# Side-chain requirements of a minibinder against PqqD

The target was coenzyme PQQ synthesis protein D (PqqD) from Bacillota, modelled with this sequence: MKIKEGLILRNIAGSTVVVSTGEASLDFYGMIKLNQTGKVVWEGIDKGLSEKEIVLKLLDEYDVEKDIIESDVHNMINQMYEAGFLVDE

The starting design was a 71-residue minibinder: NEEFFLSMYIYPDNKEDKEEIKKEIAEIIIEFFEELSDEAKEIIKSLLKGSDSKTLIKIMKKLVNLYEDDQ

A model of the two together, with the target as the first chain:
């Protein structure tokens, strides 16, 4: 899986937003707001990390049960697929 | 021990213009101007008043394109 071209992540005064540019604006007209954890997932996908690798990265950063992290990461990835932000390689 | 909370919020621009959504987008726009005086921020808020969500998102996209990552 990889992030669709033209989705640009920016950090603004403590907020993280994603907006569409160029051709991507034809398919998605809105904007996305991520918290710090959501940014880790987004950037992990953009770097080519698998869902499993992203879960391991978050487990290293947070003292939280693995099942909780796995469920939340899986749900975010599903939301990204449903919204059209992800393409298969 | 930090609290784990994963959040991704998607703001559509092609739905009915709900006041709650427009207010949220306007608050994000104001974050670009956080260093300005309260008086200047009120001027910007007044200019945003009455805009639809599509216009507010367009403004947001233009501001994002002007700013590099702020670290």
């Amino acid at each position: 899986m990889k992030i669709k071209e033209g989705l640009i992540l920016r950090n603004i005064a403590g907020s993280t937003v994603v907006v569409s540019t160029g051709e991507a604006s034809l398919d998605f007209y809105g904007m996305i707001k991520l918290n710090q954890t959501g940014k880790v997932v987004w950037e992990g996908i953009d770097k080519g990390l698998s869902e499993k690798e992203i879960v391991l990265k978050l487990l290293d950063e947070y003292d939280v049960e693995k099942d909780i992290i796995e469920s939340d990461v899986h749900n975010m990835i599903n939301q990204m697929y449903e919204a059209g932000f992800l393409v298969d390689e | 021990n930090e609290e784990f909370f994963l959040s991704m919020y998607i703001y559509p621009d092609n739905k009915e213009d709900k006041e709650e959504i427009k207010k949220e987008i306007a608050e994000i726009i104001i974050e670009f101007f956080e260093e300005l005086s309260d008086e200047a921020k009120e001027i910007i808020k007044s200019l945003l008043k009455g805009s639809d969500s599509k216009t507010l998102i367009k403004i947001m996209k233009k501001l994002v394109n002007l700013y590099e990552d702020d670290q």

The site had three parts. The binder's N-terminal loop lay against a largely nonpolar, helical surface that included target Thr37, Leu58, Ile69 and Met76. A binder strand then paired with the target's strand edge at Met31 and Lys33. Binder helices 1 and 3 covered the adjoining sheet face, around target Arg10, Ile12 and Val19.

All structures and effects were computed, with each verdict resting on a model's assessment of the predicted interface and none on an experiment. Each variant was compared with the parent sequence, meaning the best design at that point, and its mutations were kept only if it improved on that parent.

## The N-terminal loop and the helix contacts

The first variant was Phe4→Asp + Tyr9→Ile. In the loop, Phe4 had rested against target Thr37, Leu58, Tyr62, Val64 and their neighbours, while Tyr9 paired through its backbone with target Lys33. The predicted effect was positive, and both mutations were kept. Ile9 preserved the pairing, Asp4 made a backbone hydrogen bond to target Asn35, and binder Phe5 moved onto target Thr37, Tyr62 and Val64. The nonpolar patch thus kept an aromatic partner, perhaps a better placed one.

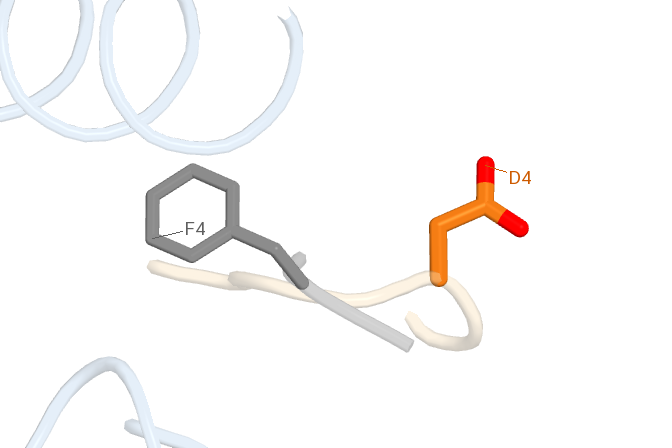
Phe4→Asp, with the old binder overlaid on the new pose, the old side chain gray and the new one orange; target residues, blue in other close-ups, are too distant to appear. Dashes in these pictures mark polar contacts in a single prediction; some don't hold up in repeat predictions, and the text doesn't count them.

Ile57→Phe + Val64→Ile enlarged two helix 3 residues, the former touching target Gly30 and Met31 and the latter target Arg10 and Val19. This pair had a negative predicted effect. Both positions kept their partners and Ile64 also reached target Ile8, but binder Lys61 came away from target Val19. Crowding was a possible cause, though neither mutation could be singled out.

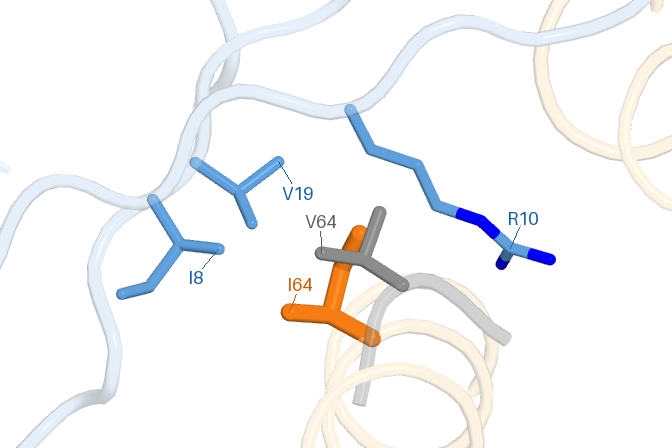
Val64→Ile beside target Ile8, Arg10 and Val19.

Glu34→Leu + Asn65→Gly altered a loop residue that grazed target Ala13 and a helix 3 residue that grazed target Ile8. The effect was predicted to be negative. Neither replacement held a steady contact, and binder Lys61 lost its hydrogen bond to target Ser20. Glycine may have loosened the helix.

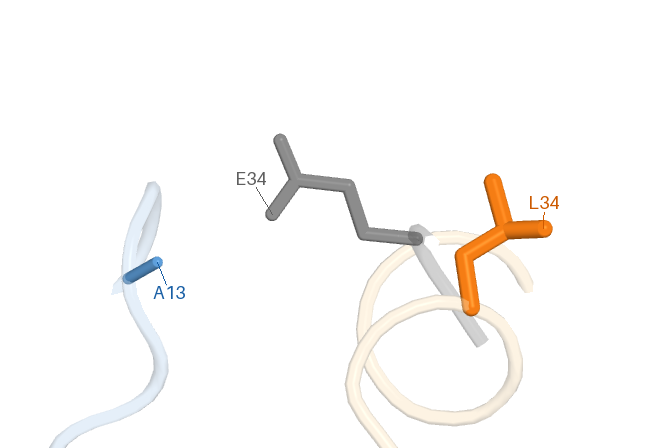
Glu34→Leu near target Ala13.

Ile9→Phe + Glu34→Ala + Ile57→Tyr + Gln71→Glu spanned the binder. Ile9 had paired with target Lys33 and Ile57 had covered target Gly30 and Met31, whereas Glu34 and Gln71 only brushed target Ala13 and Asn11, respectively. Together they produced a negative predicted effect. Tyr57 added hydrogen bonds to the target backbone at Tyr29 and Gly30, and Glu71 engaged target Asn11 and Lys39. However, binder Ser7, Ile28 and Lys61 each lost a contact, which may have outweighed the new polar interactions.

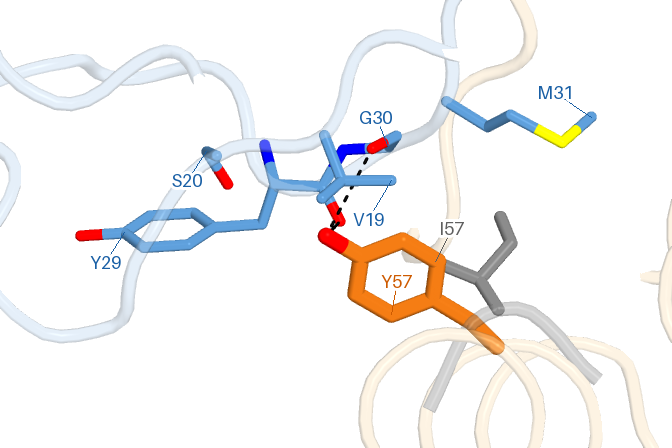
Ile57→Tyr among target Val19, Ser20, Tyr29, Gly30 and Met31.

## The paired strand and its flanks

In Phe5→Gln + Ile9→Gly, the residues replaced were the ring lying on target Thr37, Leu58, Tyr62 and Val64 and the strand residue opposite target Lys33. The predicted effect was strongly negative. The binder could no longer be placed reliably, so no new contacts could be read. A polar amide would suit that patch poorly and glycine tends to destabilize strands, so either might have contributed.

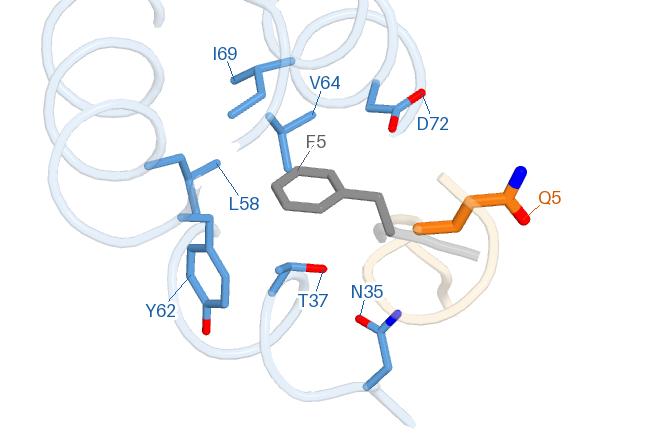
Phe5→Gln with target Thr37, Leu58, Tyr62, Val64 and Ile69.

Asp13→Gln + Glu31→Tyr replaced a loop residue lying against target Tyr29 and a helix 1 residue hydrogen-bonded to target Ser15. Here the prediction was negative. Gln13 stayed on target Tyr29, and Tyr31 traded the hydrogen bond for packing against target Ile12 and Ala13. Binder Glu24 gained a salt bridge to target Lys33, while binder Lys61 lost its bond to the backbone of target Tyr29. These mixed changes offered no clear explanation.

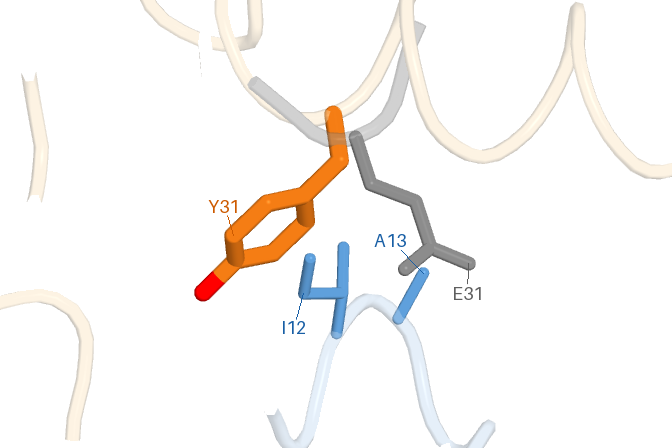
Glu31→Tyr beside target Ile12 and Ala13, with the old binder overlaid on the new pose.

Two tyrosines changed in Tyr11→Phe + Tyr67→Asp. Tyr11 had paired with and leaned on target Met31, and Tyr67, in the C-terminal loop, had met target Arg10 through packing and a backbone hydrogen bond. The computed effect was negative. Phe11 retained its contacts, but Asp67 hardly reached Arg10 despite the complementary charge. Loss of the ring at position 67 seemed the likelier cause, although it was not tested alone.

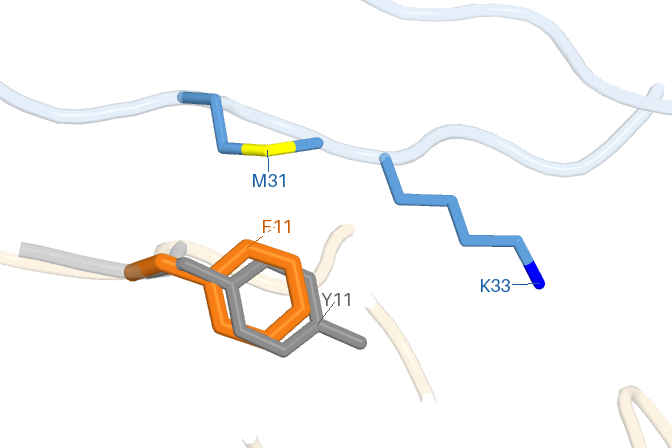
Tyr11→Phe beside target Met31 and Lys33.

Met8→Asp + Glu31→Gln involved the strand methionine nestled among target Ile32, Leu34, Met76, Gln79 and Met80, together with the partner of target Ser15. A large negative effect was predicted, and no dependable binding arrangement emerged. The cost of burying a carboxylate in a hydrophobic pocket was the most plausible reason, though a contribution from Gln31 could not be excluded.

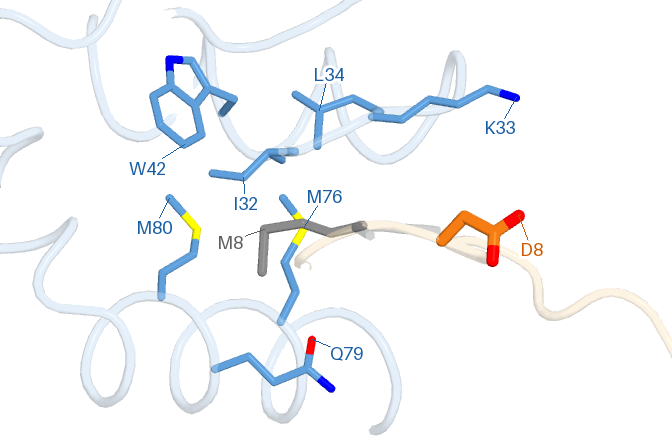
Met8→Asp among target Ile32, Leu34, Trp42, Met76, Gln79 and Met80.

Asp13→Val + Ile57→Phe changed residues facing one short stretch of the target, Asp13 at Tyr29 and Ile57 at Gly30 and Met31. The predicted effect was positive, making this the parent sequence. Val13 formed a backbone-to-backbone hydrogen bond with target Tyr29, and Phe57 spread across target Val19 and Tyr29 through Met31. Binder Glu24 gained a salt bridge to target Lys33, while binder Lys61 lost its contacts. Valine favors extended backbones and may have lengthened the strand pairing. Since Phe57 had also appeared in a rejected variant, its own contribution remained uncertain.

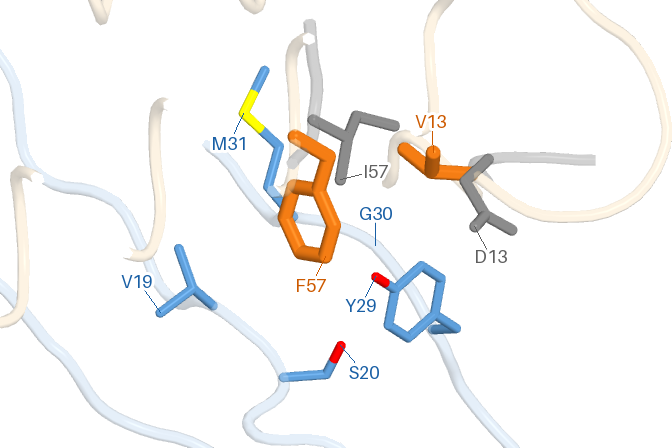
Asp13→Val + Ile57→Phe with target Val19, Ser20, Tyr29, Gly30 and Met31.

## The sheet face and adjoining contacts

Glu31→Ala + Phe32→Met + Lys54→Arg + Asn65→Ile affected helices 1 and 3. Glu31 had bonded to target Ser15 and Phe32 had touched target Ile12, while the other two lacked steady contacts in this parent. The combination was positive in the prediction, and all four were carried forward. Met32 stayed on target Ile12, Ala31 barely reached the target, and Arg54 remained free. Binder Val64, Ile65 and Tyr67 gained backbone hydrogen bonds to target Arg10, suggesting that the end of helix 3 had settled more favorably.

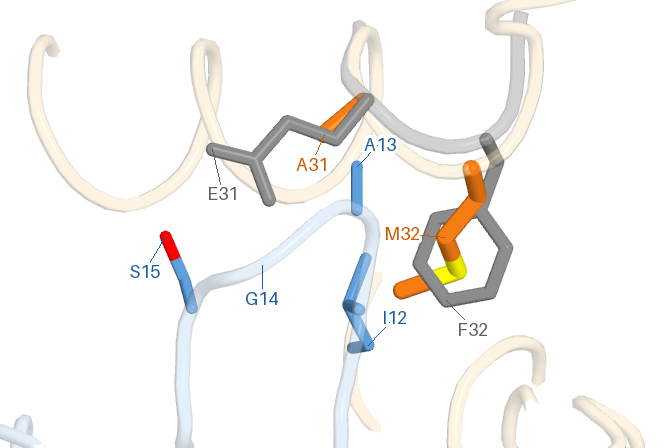
Glu31→Ala + Phe32→Met beside target Ile12, Ala13, Gly14 and Ser15.

Next came Ser7→Gly + Ile10→Glu + Met32→Ala + Asp69→Ser. Their target partners had been Asn35 for Ser7, Phe28 and Phe85 for Ile10, Ile12 for Met32, and Arg10 and Asn11 for Asp69. The predicted effect was sharply negative. Gly7 kept its backbone bonds, but Glu10 and Ala32 made only glancing contacts and Ser69 had no steady partner. Lost hydrophobic packing probably mattered, particularly where a charge replaced the isoleucine against two aromatic rings.

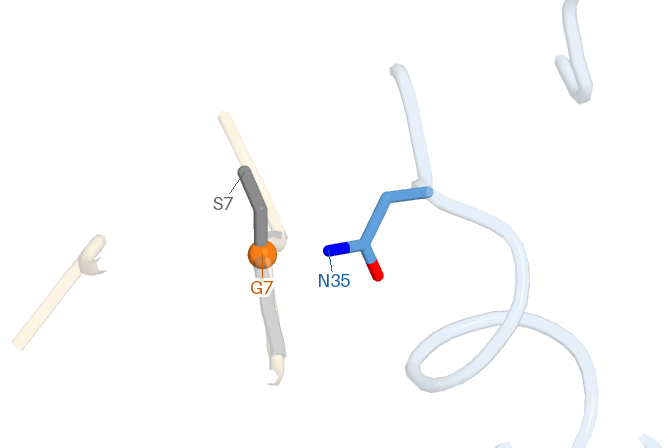
Ser7→Gly beside target Asn35.

Pro12→Ala + Ile28→Leu changed a strand proline that skimmed target Phe28, Tyr29 and Gly30, and a helix 1 residue resting on target Val17. This variant had a strongly negative predicted effect and yielded no trustworthy pose. The modest original contacts did not explain so large a change. Proline's rigidity or isoleucine's shape may have supported the binder's own fold.

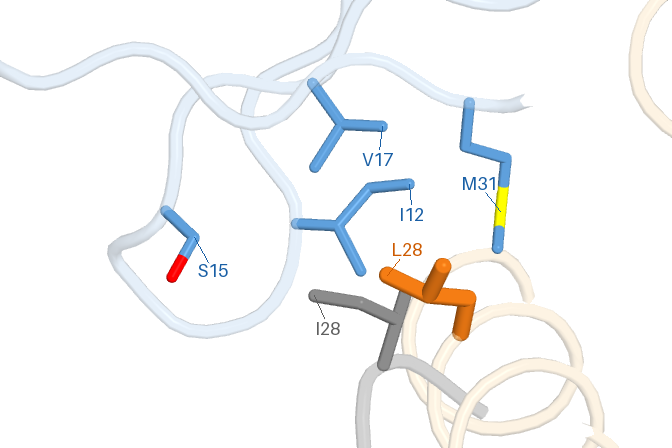
Ile28→Leu with target Ile12, Ser15, Val17 and Met31.

Glu24→Asp + Ile25→Val shortened two helix 1 side chains, one salt-bridged to target Lys33 and the other touching target Met31. The predicted effect was about neutral, and the parent sequence stood. Asp24 lost the bridge, Val25 scarcely reached Met31, and binder Val13 lost its pairing with target Tyr29. New packing by binder Ile28, Lys61 and Val64 may have compensated.

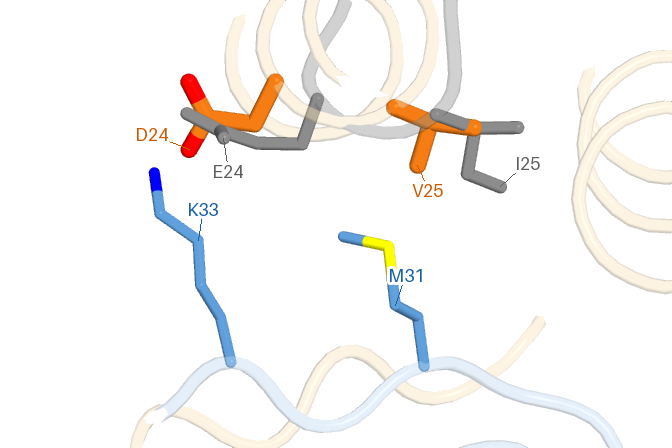
Glu24→Asp + Ile25→Val beside target Met31 and Lys33.

## The region around target Asn35, and binder helix 1

In Leu6→Lys + Ile28→Met, the loop leucine had sat among target Thr37, Gly38, Asp72, Val73 and Met76, and Ile28 had touched target Val17. The prediction came out negative. Met28 reached further, adding target Ile12, Met31 and Lys33, but Lys6 left the pocket and made only a backbone bond to target Asn35. Binder Asp4 and Phe5 also lost their backbone hydrogen bonds, suggesting that the leucine had anchored the loop.

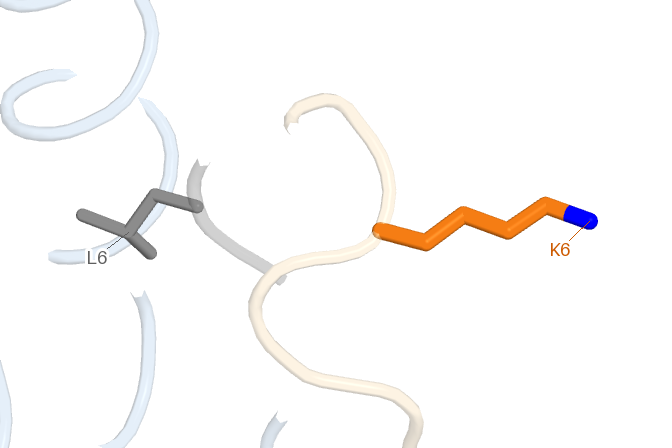
Leu6→Lys, with the old binder overlaid on the new pose and no target residue near enough to draw.

Ser7→Gly + Asp69→Asn revisited the loop residues facing target Asn35 and target Arg10 and Asn11, respectively. With an essentially neutral predicted effect, neither mutation was adopted. Gly7 kept its backbone bonds, and Asn69 still bonded to the backbone of target Asn11. Position 7 therefore appeared to act mainly through its main chain, which pointed to the other mutations as the cause of the large loss when Gly7 was first tried.

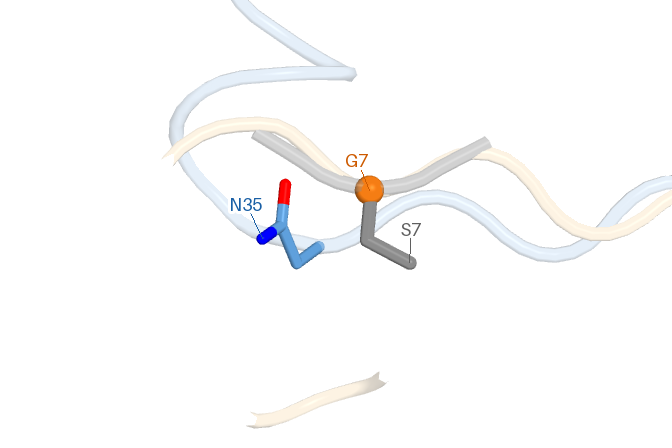
Ser7→Gly next to target Asn35.

Phe5→Ala + Met32→Trp removed a ring from target Thr37, Tyr62, Val64, Ile69 and Asp72, and introduced one where methionine touched target Ile12. On balance, the predicted effect was negative. Ala5 kept the backbone hydrogen bonds but none of the packing, and Trp32 found no additional partner. As with Gln5, the result was consistent with a need for a large nonpolar side chain on this patch.

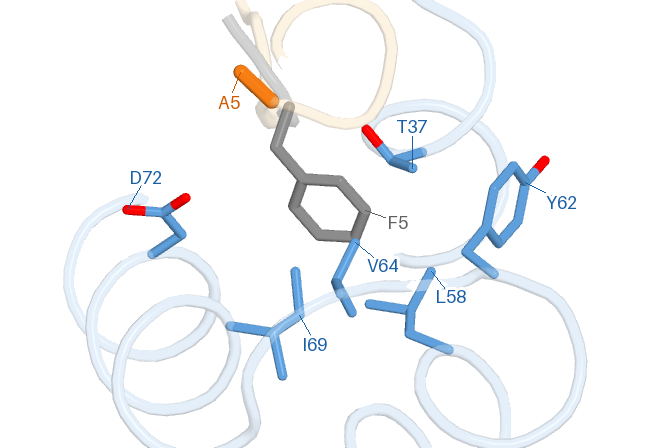
Phe5→Ala with target Thr37, Leu58, Tyr62, Val64, Ile69 and Asp72.

Ile25→Met + Ala26→Ile changed neighbours in helix 1, of which only Ile25 had a steady target contact, at Met31. The predicted effect was positive, and both were retained. Met25 still touched target Met31, and Ile26 remained without a partner. Binder Lys61 gained a hydrogen bond to the backbone of target Ser20 and binder Val64 reached target Ile12, while binder Phe57 left target Val19. The direct contacts did not explain the gain, which might have reflected repacking between the binder's helices.

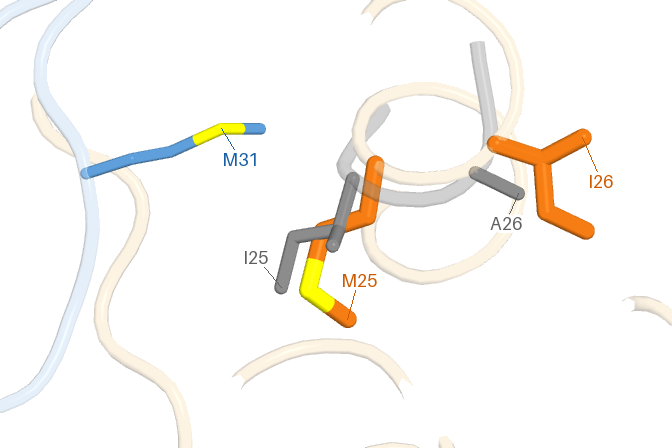
Ile25→Met + Ala26→Ile beside target Met31.

## The interface as a whole

The best design carried Phe4→Asp + Tyr9→Ile + Asp13→Val + Ile25→Met + Ala26→Ile + Glu31→Ala + Phe32→Met + Lys54→Arg + Ile57→Phe + Asn65→Ile. Relative to the start, the predicted effect was strongly positive, and the interface was modelled with confidence.

Its sequence was: NEEDFLSMIIYPVNKEDKEEIKKEMIEIIIAMFEELSDEAKEIIKSLLKGSDSRTLFKIMKKLVILYEDDQ

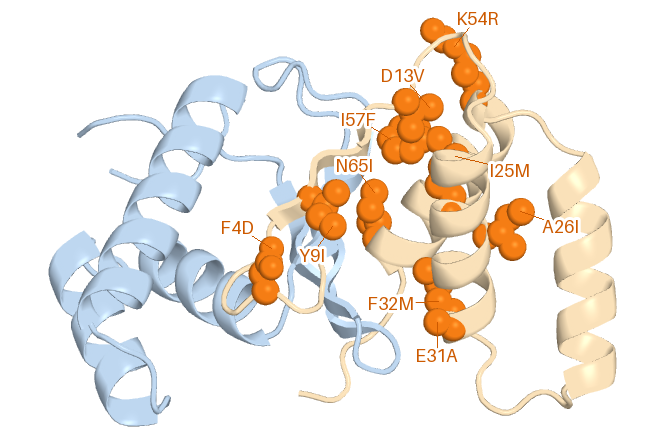
The final complex, with the target pale blue, the binder pale orange and side chains that differ from the start as orange spheres.

The predictions favored an extended binder segment whose backbone paired with target Asn35, Lys33, Met31 and Tyr29 through positions 7, 9, 11 and 13. Nonpolar side chains appeared to anchor it: Phe5 on the patch around target Tyr62, Leu6 against target Val73 and Met76, Met8 between target Leu34 and Met80, and Ile10 against target Phe28 and Phe85. Strand-forming Ile9 and Val13 accompanied gains, whereas the side chain at position 7 seemed dispensable.

On the sheet face, the favored design placed hydrophobic binder residues Met25, Ile28, Met32, Phe57, Met60 and Val64 over target Ile12, Val17, Val19 and Tyr29 through Met31. It also offered target Arg10 backbone hydrogen bonds from around the end of helix 3.

Because mutations were always tested in groups, preferences at single positions remained inferences. Within that limit, the predictions disfavored charge at binder positions 6, 8 and 10, a small or polar residue at 5, glycine at 9 or 65, aspartate in place of Tyr67, and joint replacement of Pro12 and Ile28. They favored keeping the nonpolar anchors and backbone pairing over adding polar contacts at the rim.